Editing a nanobody against a cupin family protein

The target is a quercetin dioxygenase-like cupin family protein from Comamonadaceae.

Target sequence: MALPHTASSEIVRIAPLGTALAGAVTSAILKANELEVIRIVVPKGKTLPQHQVPGEITFYCIEGEVELQTERAAQVLAAGDFVHLRGGAAHALTGHTDASLLLTISLCTARDGLPG

Starting nanobody, numbered sequentially rather than by an antibody scheme: EVQLVESGGGLVQPGGSLRLSCAASGRTFSINVMAWYRQAPGKGRELVAGISSGGRTEYADSVKGRFTISRDNAKNTLYLQMNSLRPEDTAVYYCAATESEIIEGDFSTEYFYNYWGQGTLVTVSS

Predicted starting complex, target first:
């Protein structure tokens, strides 16, 4: 069962969860034909292992600190930091604190056969 | 590295049953969630069912009560028992897996699955 998604032109407030972050889970905000938007919750010490998707993605760090490992570097994202990754760029995330980020995924390259 | 290979697809009449299998090999002990996705011609891919290493399951509404996901962790094999099949179940069925610990809230988010099989075709003739 998916969490509720926003409708077209519906305003969604995406603010730091603050004290509620410790109990929060990753949630979908939007899945449309060409875009997917997710709030990712990364607890301290937890890792999203290295992977890639064919579409371009962006991360915006809403709160906390998360390490983004790419092929080029490990970099820490803090609240307010924004990063773009090209399609197919391998990356991993590790929570340095409890953190939440806004992830946007382009779905425009996900056609013809295999997923991603 | 994990490899996933699906089997068990085929042609079946409406109301019939089919059992899909997905054999996982490689570094399989780190897999947290396995899932079945499907893609019908001309449509987007959708979650059918997912199962965590601890046995928690999720199903798409369209298959609840008809499909059962299970996994045998000792054999590293994922199963999908499909009963009461309908023409709209016709699709290529894909096995997917993730090592991610942060997918816990929603098995339907494709972003988190980093291993995919090549798919097995299920055709339900009308």
């Amino acid at each position: 069962m998916a969490l509720p998604h926003t409708a077209s032109s519906e305003i969604v407030r995406i603010a730091p969860l603050g004290t509620a972050l410790a109990g929060a889970v990753t949630s979908a905000i939007l899945k449309a034909n060409e875009l997917e938007v997710i709030r990712i919750v990364v607890p301290k010490g937890k890792t999203l292992p290295q992977h890639q998707v064919p579409g371009e993605i962006t991360f915006y760090c809403i709160e906390g600190e998360v390490e983004l490992q790419t092929e080029r570097a490990a970099q820490v994202l803090a609240a307010g930091d924004f990063v773009h990754l090209r399609g197919g760029a391998a990356h991993a995330l590790t929570g340095h604190t409890d953190a939440s980020l806004l992830l946007t995924i382009s779905l425009c390259t996900a056609r013809d056969g295999l997923p991603g | 590295e994990v490899q996933l290979v699906e089997s068990g697809g085929g042609l079946v009449q409406p109301g019939g049953s089919l059992r899909l299998s997905c054999a996982a090999s490689g570094r399989t002990f780190s897999i947290n969630v396995m899932a079945w996705y499907r893609q019908a011609p001309g449509k987007g891919r959708e979650l059918v069912a997912g199962i965590s290493s601890g046995g928690r399951t999720e199903y798409a509404d369209s298959v609840k009560g008809r499909f059962t996901i299970s996994r045998d962790n000792a054999k590293n094999t994922l199963y999908l028992q499909m009963n009461s099949l309908r023409p709209e179940d016709t699709a290529v069925y894909y096995c997917a897996a993730t090592e991610s610990e942060i997918i816990e809230g929603d098995f339907s988010t494709e972003y988190f699955y980093n291993y995919w099989g090549q798919g097995t075709l299920v055709t339900v003739s009308s």

All structures and effects on binding here are computed, so they are plausible guesses rather than measurements.

1. What does Y111K do in the binder's CDR3 loop, where Tyr111 nestles among the target's Ile40, Leu48, Val53, Phe59, Leu103 and Ile105 and hydrogen-bonds to its His51 and His91? Prediction: The edit is expected to hurt greatly, and the starting design remains the running best. The variant cannot be placed reliably on the target. Lysine probably suffers from bringing a charge into a largely hydrophobic pocket while giving up the ring that filled it.

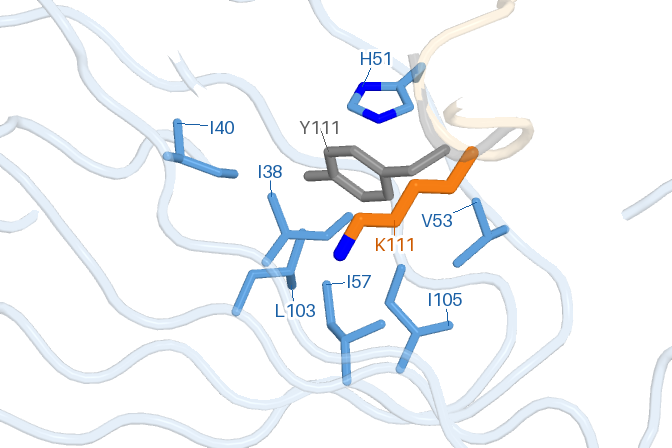
Y111K laid onto the earlier pose, with the old side chain gray, the new one orange, and target residues including Ile40, His51 and Leu103 blue. In every panel, a dashed line is a polar contact in that particular model; the text counts only contacts that most of the models share.

2. How do S100K and D106L fare together in CDR3, where Ser100 grazes the target's Thr47, Leu48 and Pro49, and Asp106 just reaches its Ala28? Prediction: The pair is expected to hurt and is dropped. No dependable pose emerges. A long, charged lysine may fit poorly, or the loop may miss its aspartate, but the two effects cannot be separated.

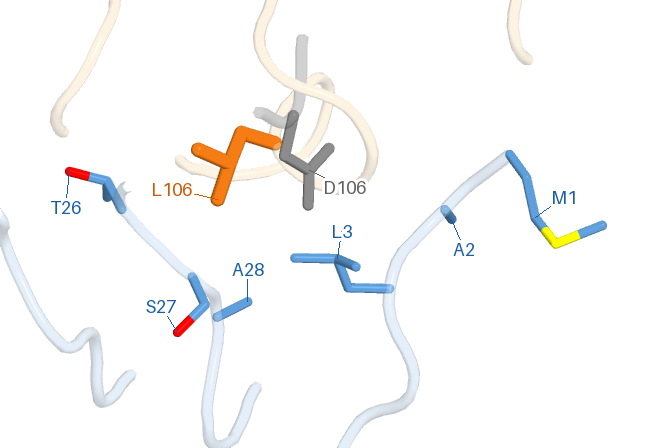
D106L, with target residues including Ala2, Ser27 and Ala28.

3. What follows from E101Y, at a CDR3 glutamate that forms a salt bridge with the target's Lys46? Prediction: This is expected to hurt, so Glu101 stays. The binder's placement becomes uncertain, plausibly because a neutral tyrosine cannot supply the charge pairing that helped to position the loop.

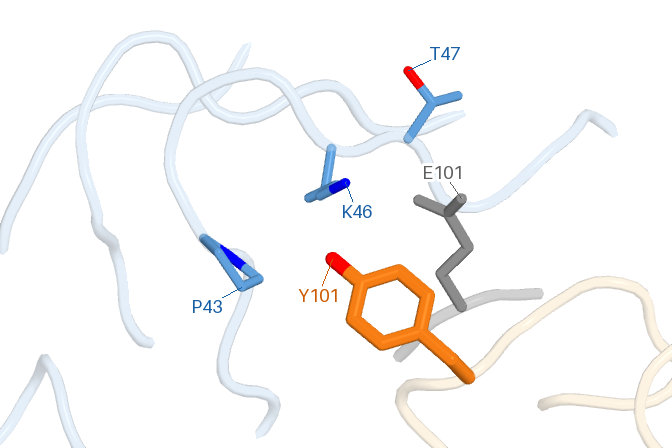
E101Y, with the target's Pro43, Lys46 and Thr47.

4. Does Y59F matter in CDR2, where Tyr59 has no lasting contact with the target? Prediction: Binding is expected to stay about the same, and the edit is not kept. Phe59 only brushes the target's Met1, which suggests that the deleted hydroxyl has little to do at the interface.

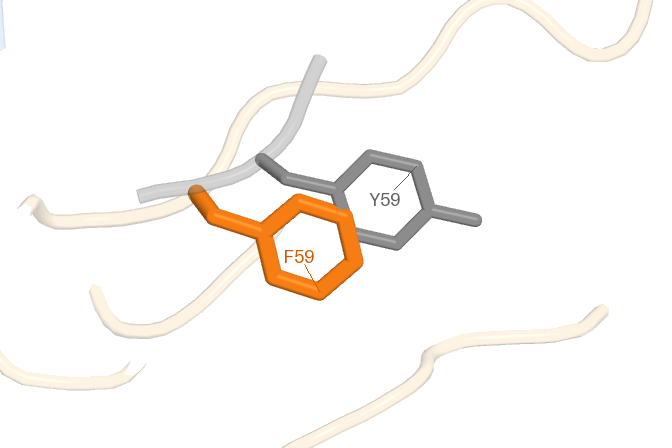
Y59F, with no target residue near enough to draw.

5. What happens when E58M, at a CDR2 residue with no regular target contact, joins N114Q, at a CDR3 residue resting against the target's His51? Prediction: Together they are expected to help greatly, and this design becomes the running best. Gln114 touches the target's Pro49 as well as His51, while Met58 finds no consistent partner. Elsewhere, the binder's Ser100 settles against Pro49, and its Ile102 meets the target's Val42 and Thr47. The longer amide may help seat the loop, but this design alone cannot assign credit to either edit.

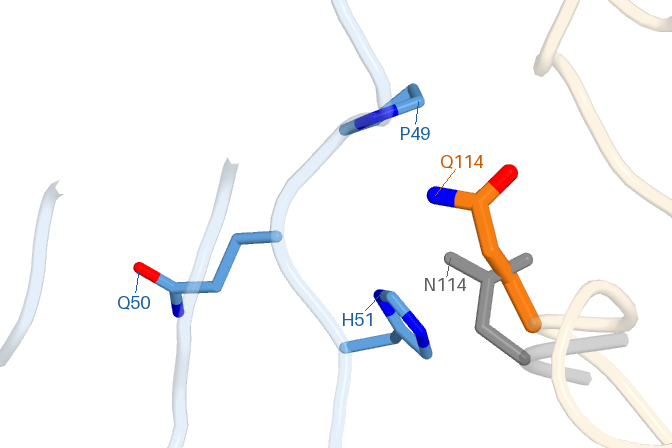
N114Q, with the target's Pro49, Gln50 and His51.

6. What if M58E restores the original glutamate, replacing a methionine that makes no sustained target contact, while Gln114 remains? Prediction: The reversal is expected to hurt badly, so Met58 is carried forward. Glu58 has no regular partner either, yet the binder's Ser100 loses the target's Pro49, and the binder's Glu104 loses the target's Thr26 and Ser27. Methionine therefore matters to the prediction, although direct contacts do not explain why.

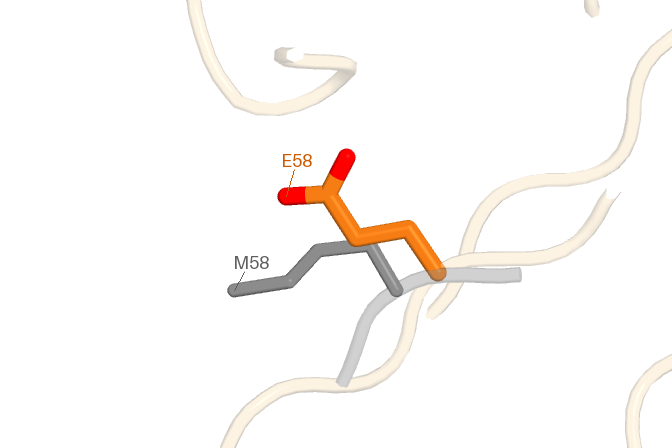
M58E, with no target residue within drawing range.

7. How does S100A affect the binder, whose Ser100 lies against the target's Pro49? Prediction: It is expected to hurt a great deal, and serine stays. Ala100 holds no lasting contact, and the pose shifts. The binder's Tyr111 gains the target's Ile40, but its Ile102 leaves target residues Val42 and Thr47, and its Glu104 leaves target Thr26. Since alanine lacks only the hydroxyl, that group may support the loop's shape.

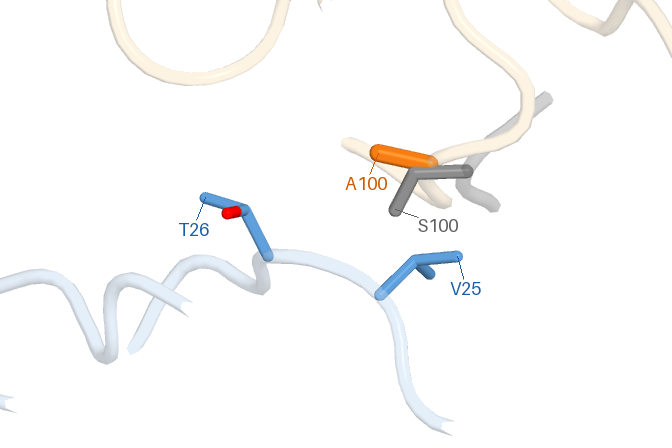
S100A, with the old binder laid onto the new pose beside the target's Val25 and Thr26.

8. What comes of Y111H, given that Tyr111 touches the target's Leu48, Val53, Leu103 and Ile105 and hydrogen-bonds to its His51 and His91? Prediction: Histidine is expected to hurt and is not adopted. In a shifted pose, His111 still bonds to His91 but otherwise touches only His51 and Leu103. The salt bridge from the binder's Glu101 to the target's Lys46 also goes, as do contacts with the target's Thr47 and Pro49. The smaller, more polar ring probably fills the pocket less well.

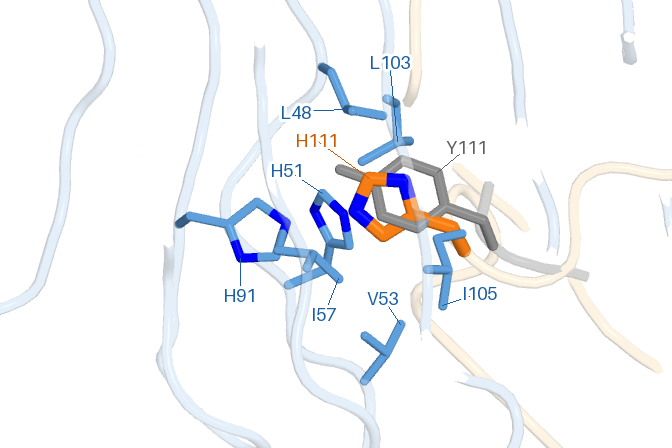
Y111H, with target residues including His51, His91 and Leu103.

9. What is the effect of Y113M, at a CDR3 tyrosine without a consistent target contact? Prediction: It is expected to make little difference, and the running best stands. Met113 also stays clear of the target, which probably explains the tolerance. A hydrogen bond appears between the binder's Thr109 and the target's Glu36, with no evident overall gain.

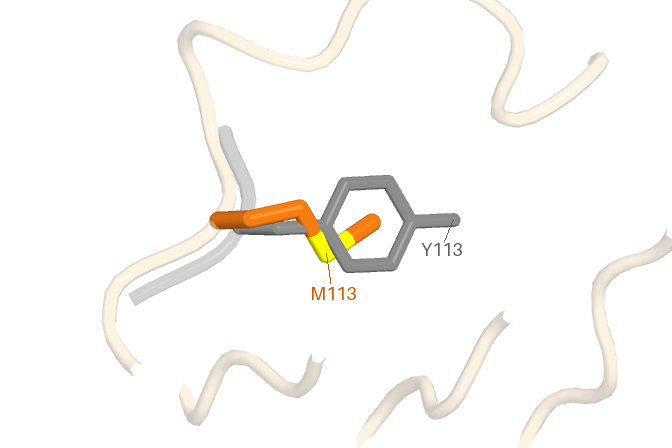
Y113M, with no target residue close enough to show.

10. How does T109S play out in CDR3, where Thr109 leans on the target's Ile38? Prediction: This edit is expected to help, and it joins the running best. Ser109 trades the Ile38 contact for a hydrogen bond to the target's Glu36. Losing the methyl group may let the hydroxyl turn more easily toward that carboxylate. The gain comes even though the binder's Glu104 now lies near the similarly charged Glu36.

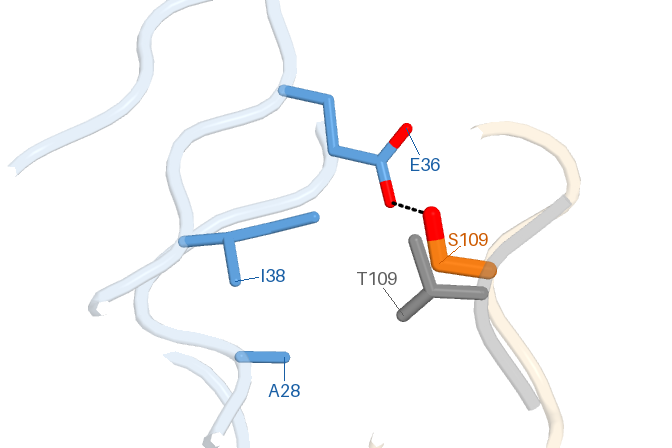
T109S, with the target's Ala28, Glu36 and Ile38.

11. What about S100R with S109E, replacing one serine that touches the target's Pro49 and another that hydrogen-bonds to its Glu36? Prediction: The combination is expected to hurt severely and is set aside. There is no trustworthy pose to inspect. Glu109 could repel Glu36, and Arg100 could crowd the surface around Pro49, but neither cause is isolated.

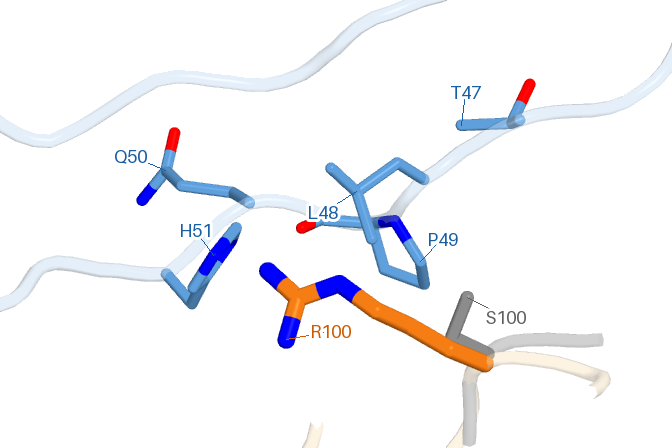
S100R laid onto the earlier pose, with the target's Thr47 through His51.

12. What do S109R and Y111F do together, when Ser109 bonds to the target's Glu36 and Tyr111 fills the hydrophobic pocket, bonding to the target's His51 and His91? Prediction: They are expected to hurt greatly, and neither is kept. The binder adopts a different pose, with a salt bridge from Arg109 to Glu36. Phe111 touches the target's Ile40, Leu48, His51, Phe59, His91 and Leu93 but makes no hydrogen bonds. Arginine's bulk, the missing tyrosine hydroxyl or both may displace the loop, so a new salt bridge need not mean a better design.

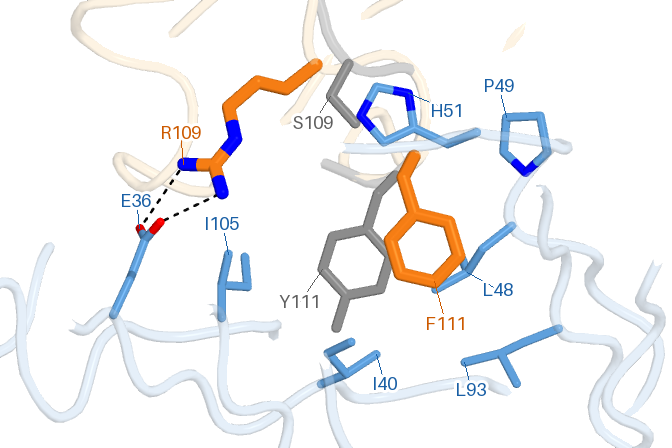
S109R and Y111F, with the old binder laid onto the new pose and target residues including Glu36, Ile40 and His51.

13. Where does Q114H lead, with Gln114 now touching the target's His51 and hydrogen-bonding to the backbone of its Gln50? Prediction: The edit is expected to hurt, so glutamine remains. His114 keeps the His51 contact but loses the hydrogen bond. The binder's Ser100 also parts from the target's Pro49, while its Met58 picks up the target's Met1. A rigid ring probably reaches the backbone less readily than a long, flexible side chain.

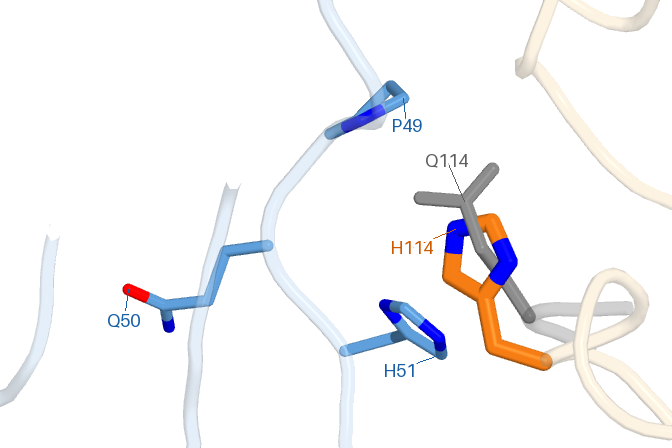
Q114H, with the target's Pro49, Gln50 and His51.

14. What does I102Y change in CDR3, where Ile102 sits against the target's Val42, Lys46, Thr47 and Leu48? Prediction: Tyrosine is expected to hurt badly and is discarded. The pose shifts, leaving Tyr102 on the target's Pro43 and Lys46. The binder's Tyr111 gains packing with target His91 and its Glu104 moves away from target Glu36, but contacts with the target's Ser27 and Pro49 are lost. The large ring seems unable to fit where the compact, branched isoleucine does.

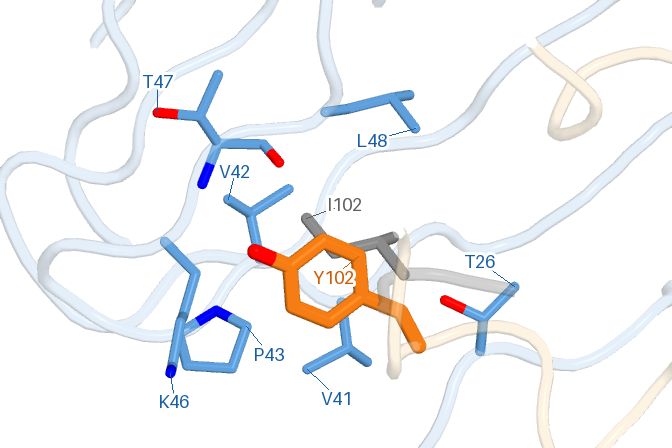
I102Y, with target residues including Val42, Pro43 and Lys46.

15. How does the binder respond to S100M and D106V, where Ser100 meets the target's Pro49 and Asp106 its Ala2? Prediction: These edits are expected to hurt a great deal, leaving the running best unchanged. Met100 reaches the target's Leu48, Pro49 and His51, and Val106 reaches its Ser27 and Ala28. However, the pose shifts, and the binder's Ile102 loses target residues Val42, Lys46 and Thr47. The new contacts may cost more valuable ones, though either edit could be responsible.

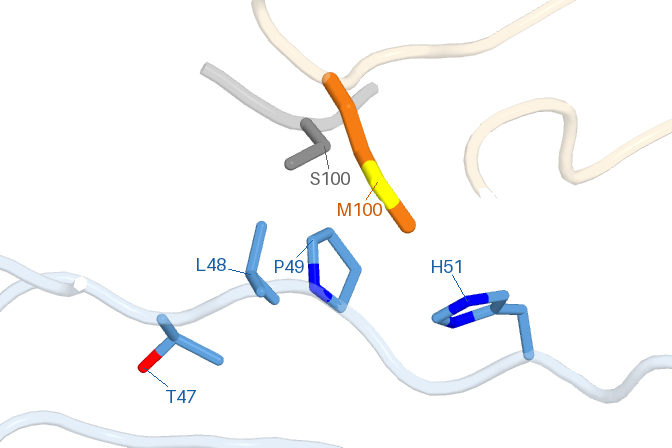
S100M, with the target's Thr47, Leu48, Pro49 and His51.

16. What results from E104S with Y111F, when Glu104 lies on the target's Thr26 and Ser27 near its Glu36, and Tyr111 bonds to target His51 and His91 in the pocket? Prediction: The pair is expected to hurt severely and is not carried forward. No reliable pose is found. Any relief of charge repulsion is presumably outweighed by losing the tyrosine hydroxyl, the glutamate's contacts or both.

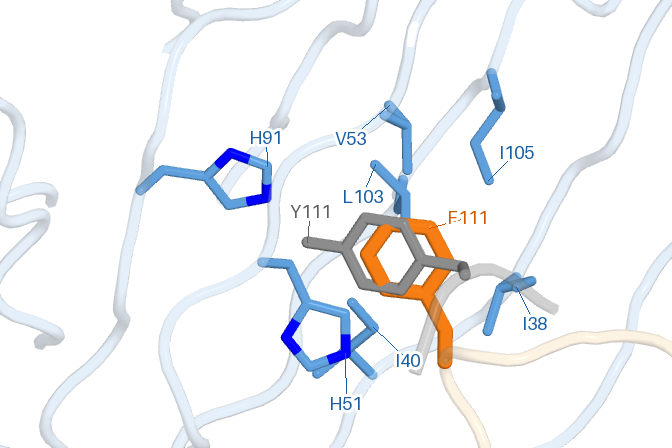
Y111F, with target residues including His51, Val53 and His91.

17. What does Q114K do to a position that touches the target's His51 and hydrogen-bonds to its Gln50 backbone? Prediction: It is expected to leave binding much as it was, so Gln114 stays. Lys114 preserves both interactions and also lies against Gln50. Length and a flexible hydrogen-bond donor seem to count for more here than charge.

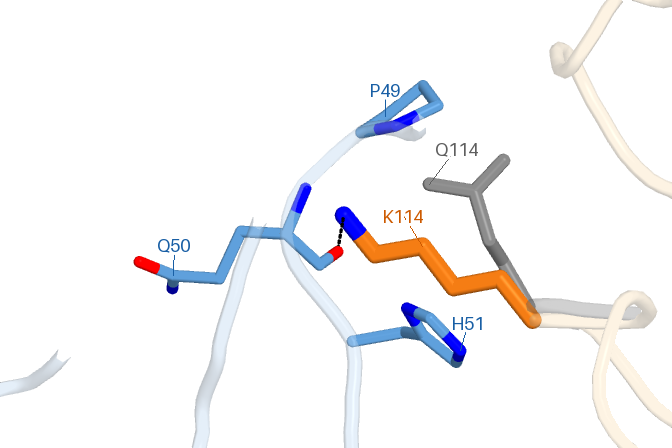
Q114K, with the target's Pro49, Gln50 and His51.

The overall best is design 10, which carries E58M, T109S and N114Q. It is predicted to bind far better than the starting nanobody, with moderate confidence in the modelled interface.

Final sequence: EVQLVESGGGLVQPGGSLRLSCAASGRTFSINVMAWYRQAPGKGRELVAGISSGGRTMYADSVKGRFTISRDNAKNTLYLQMNSLRPEDTAVYYCAATESEIIEGDFSSEYFYQYWGQGTLVTVSS

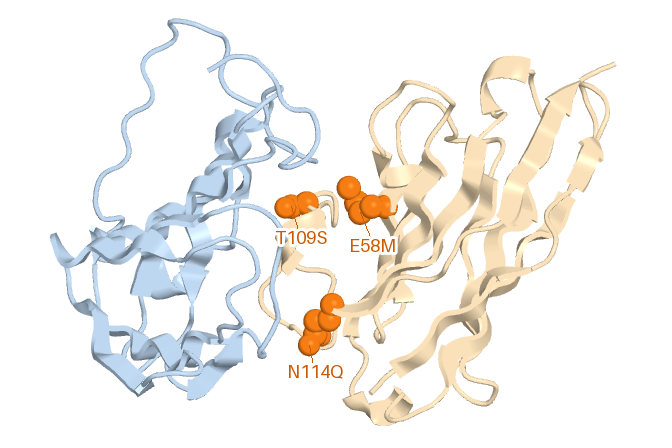
The whole final complex, with the target pale blue, the binder pale orange and the side chains that differ from the start as orange spheres.

What does this target want from a binder? The predictions favor an interface carried by CDR3, with tyrosine at binder position 111. Its ring sits among the target's Leu48, Val53, Leu103 and Ile105, while the residue hydrogen-bonds to target His51 and His91. Lysine and histidine are each expected to hurt there, and phenylalanine appears only in paired edits that fare poorly. The binder's Ile102 adds a branched hydrophobic side chain against the target's Val42 and Lys46 through Leu48. Its Phe112, never edited, covers the target's Thr26, Ile38, Ile40 and Leu48.

Around that core, the predictions favor well-placed polar groups on the binder: serine at 100 beside target Pro49, glutamate at 101 for target Lys46, serine at 109 for target Glu36, and glutamine or lysine at 114 for the backbone of target Gln50. They also favor methionine over glutamate at binder position 58, for reasons the contacts leave open, while positions 59 and 113 tolerate the edits tried. They argue against tyrosine at 101 or 102, alanine at 100 and histidine at 114. Large side chains at 100 and charged ones at 109 also look unfavorable, though that evidence comes only from paired edits.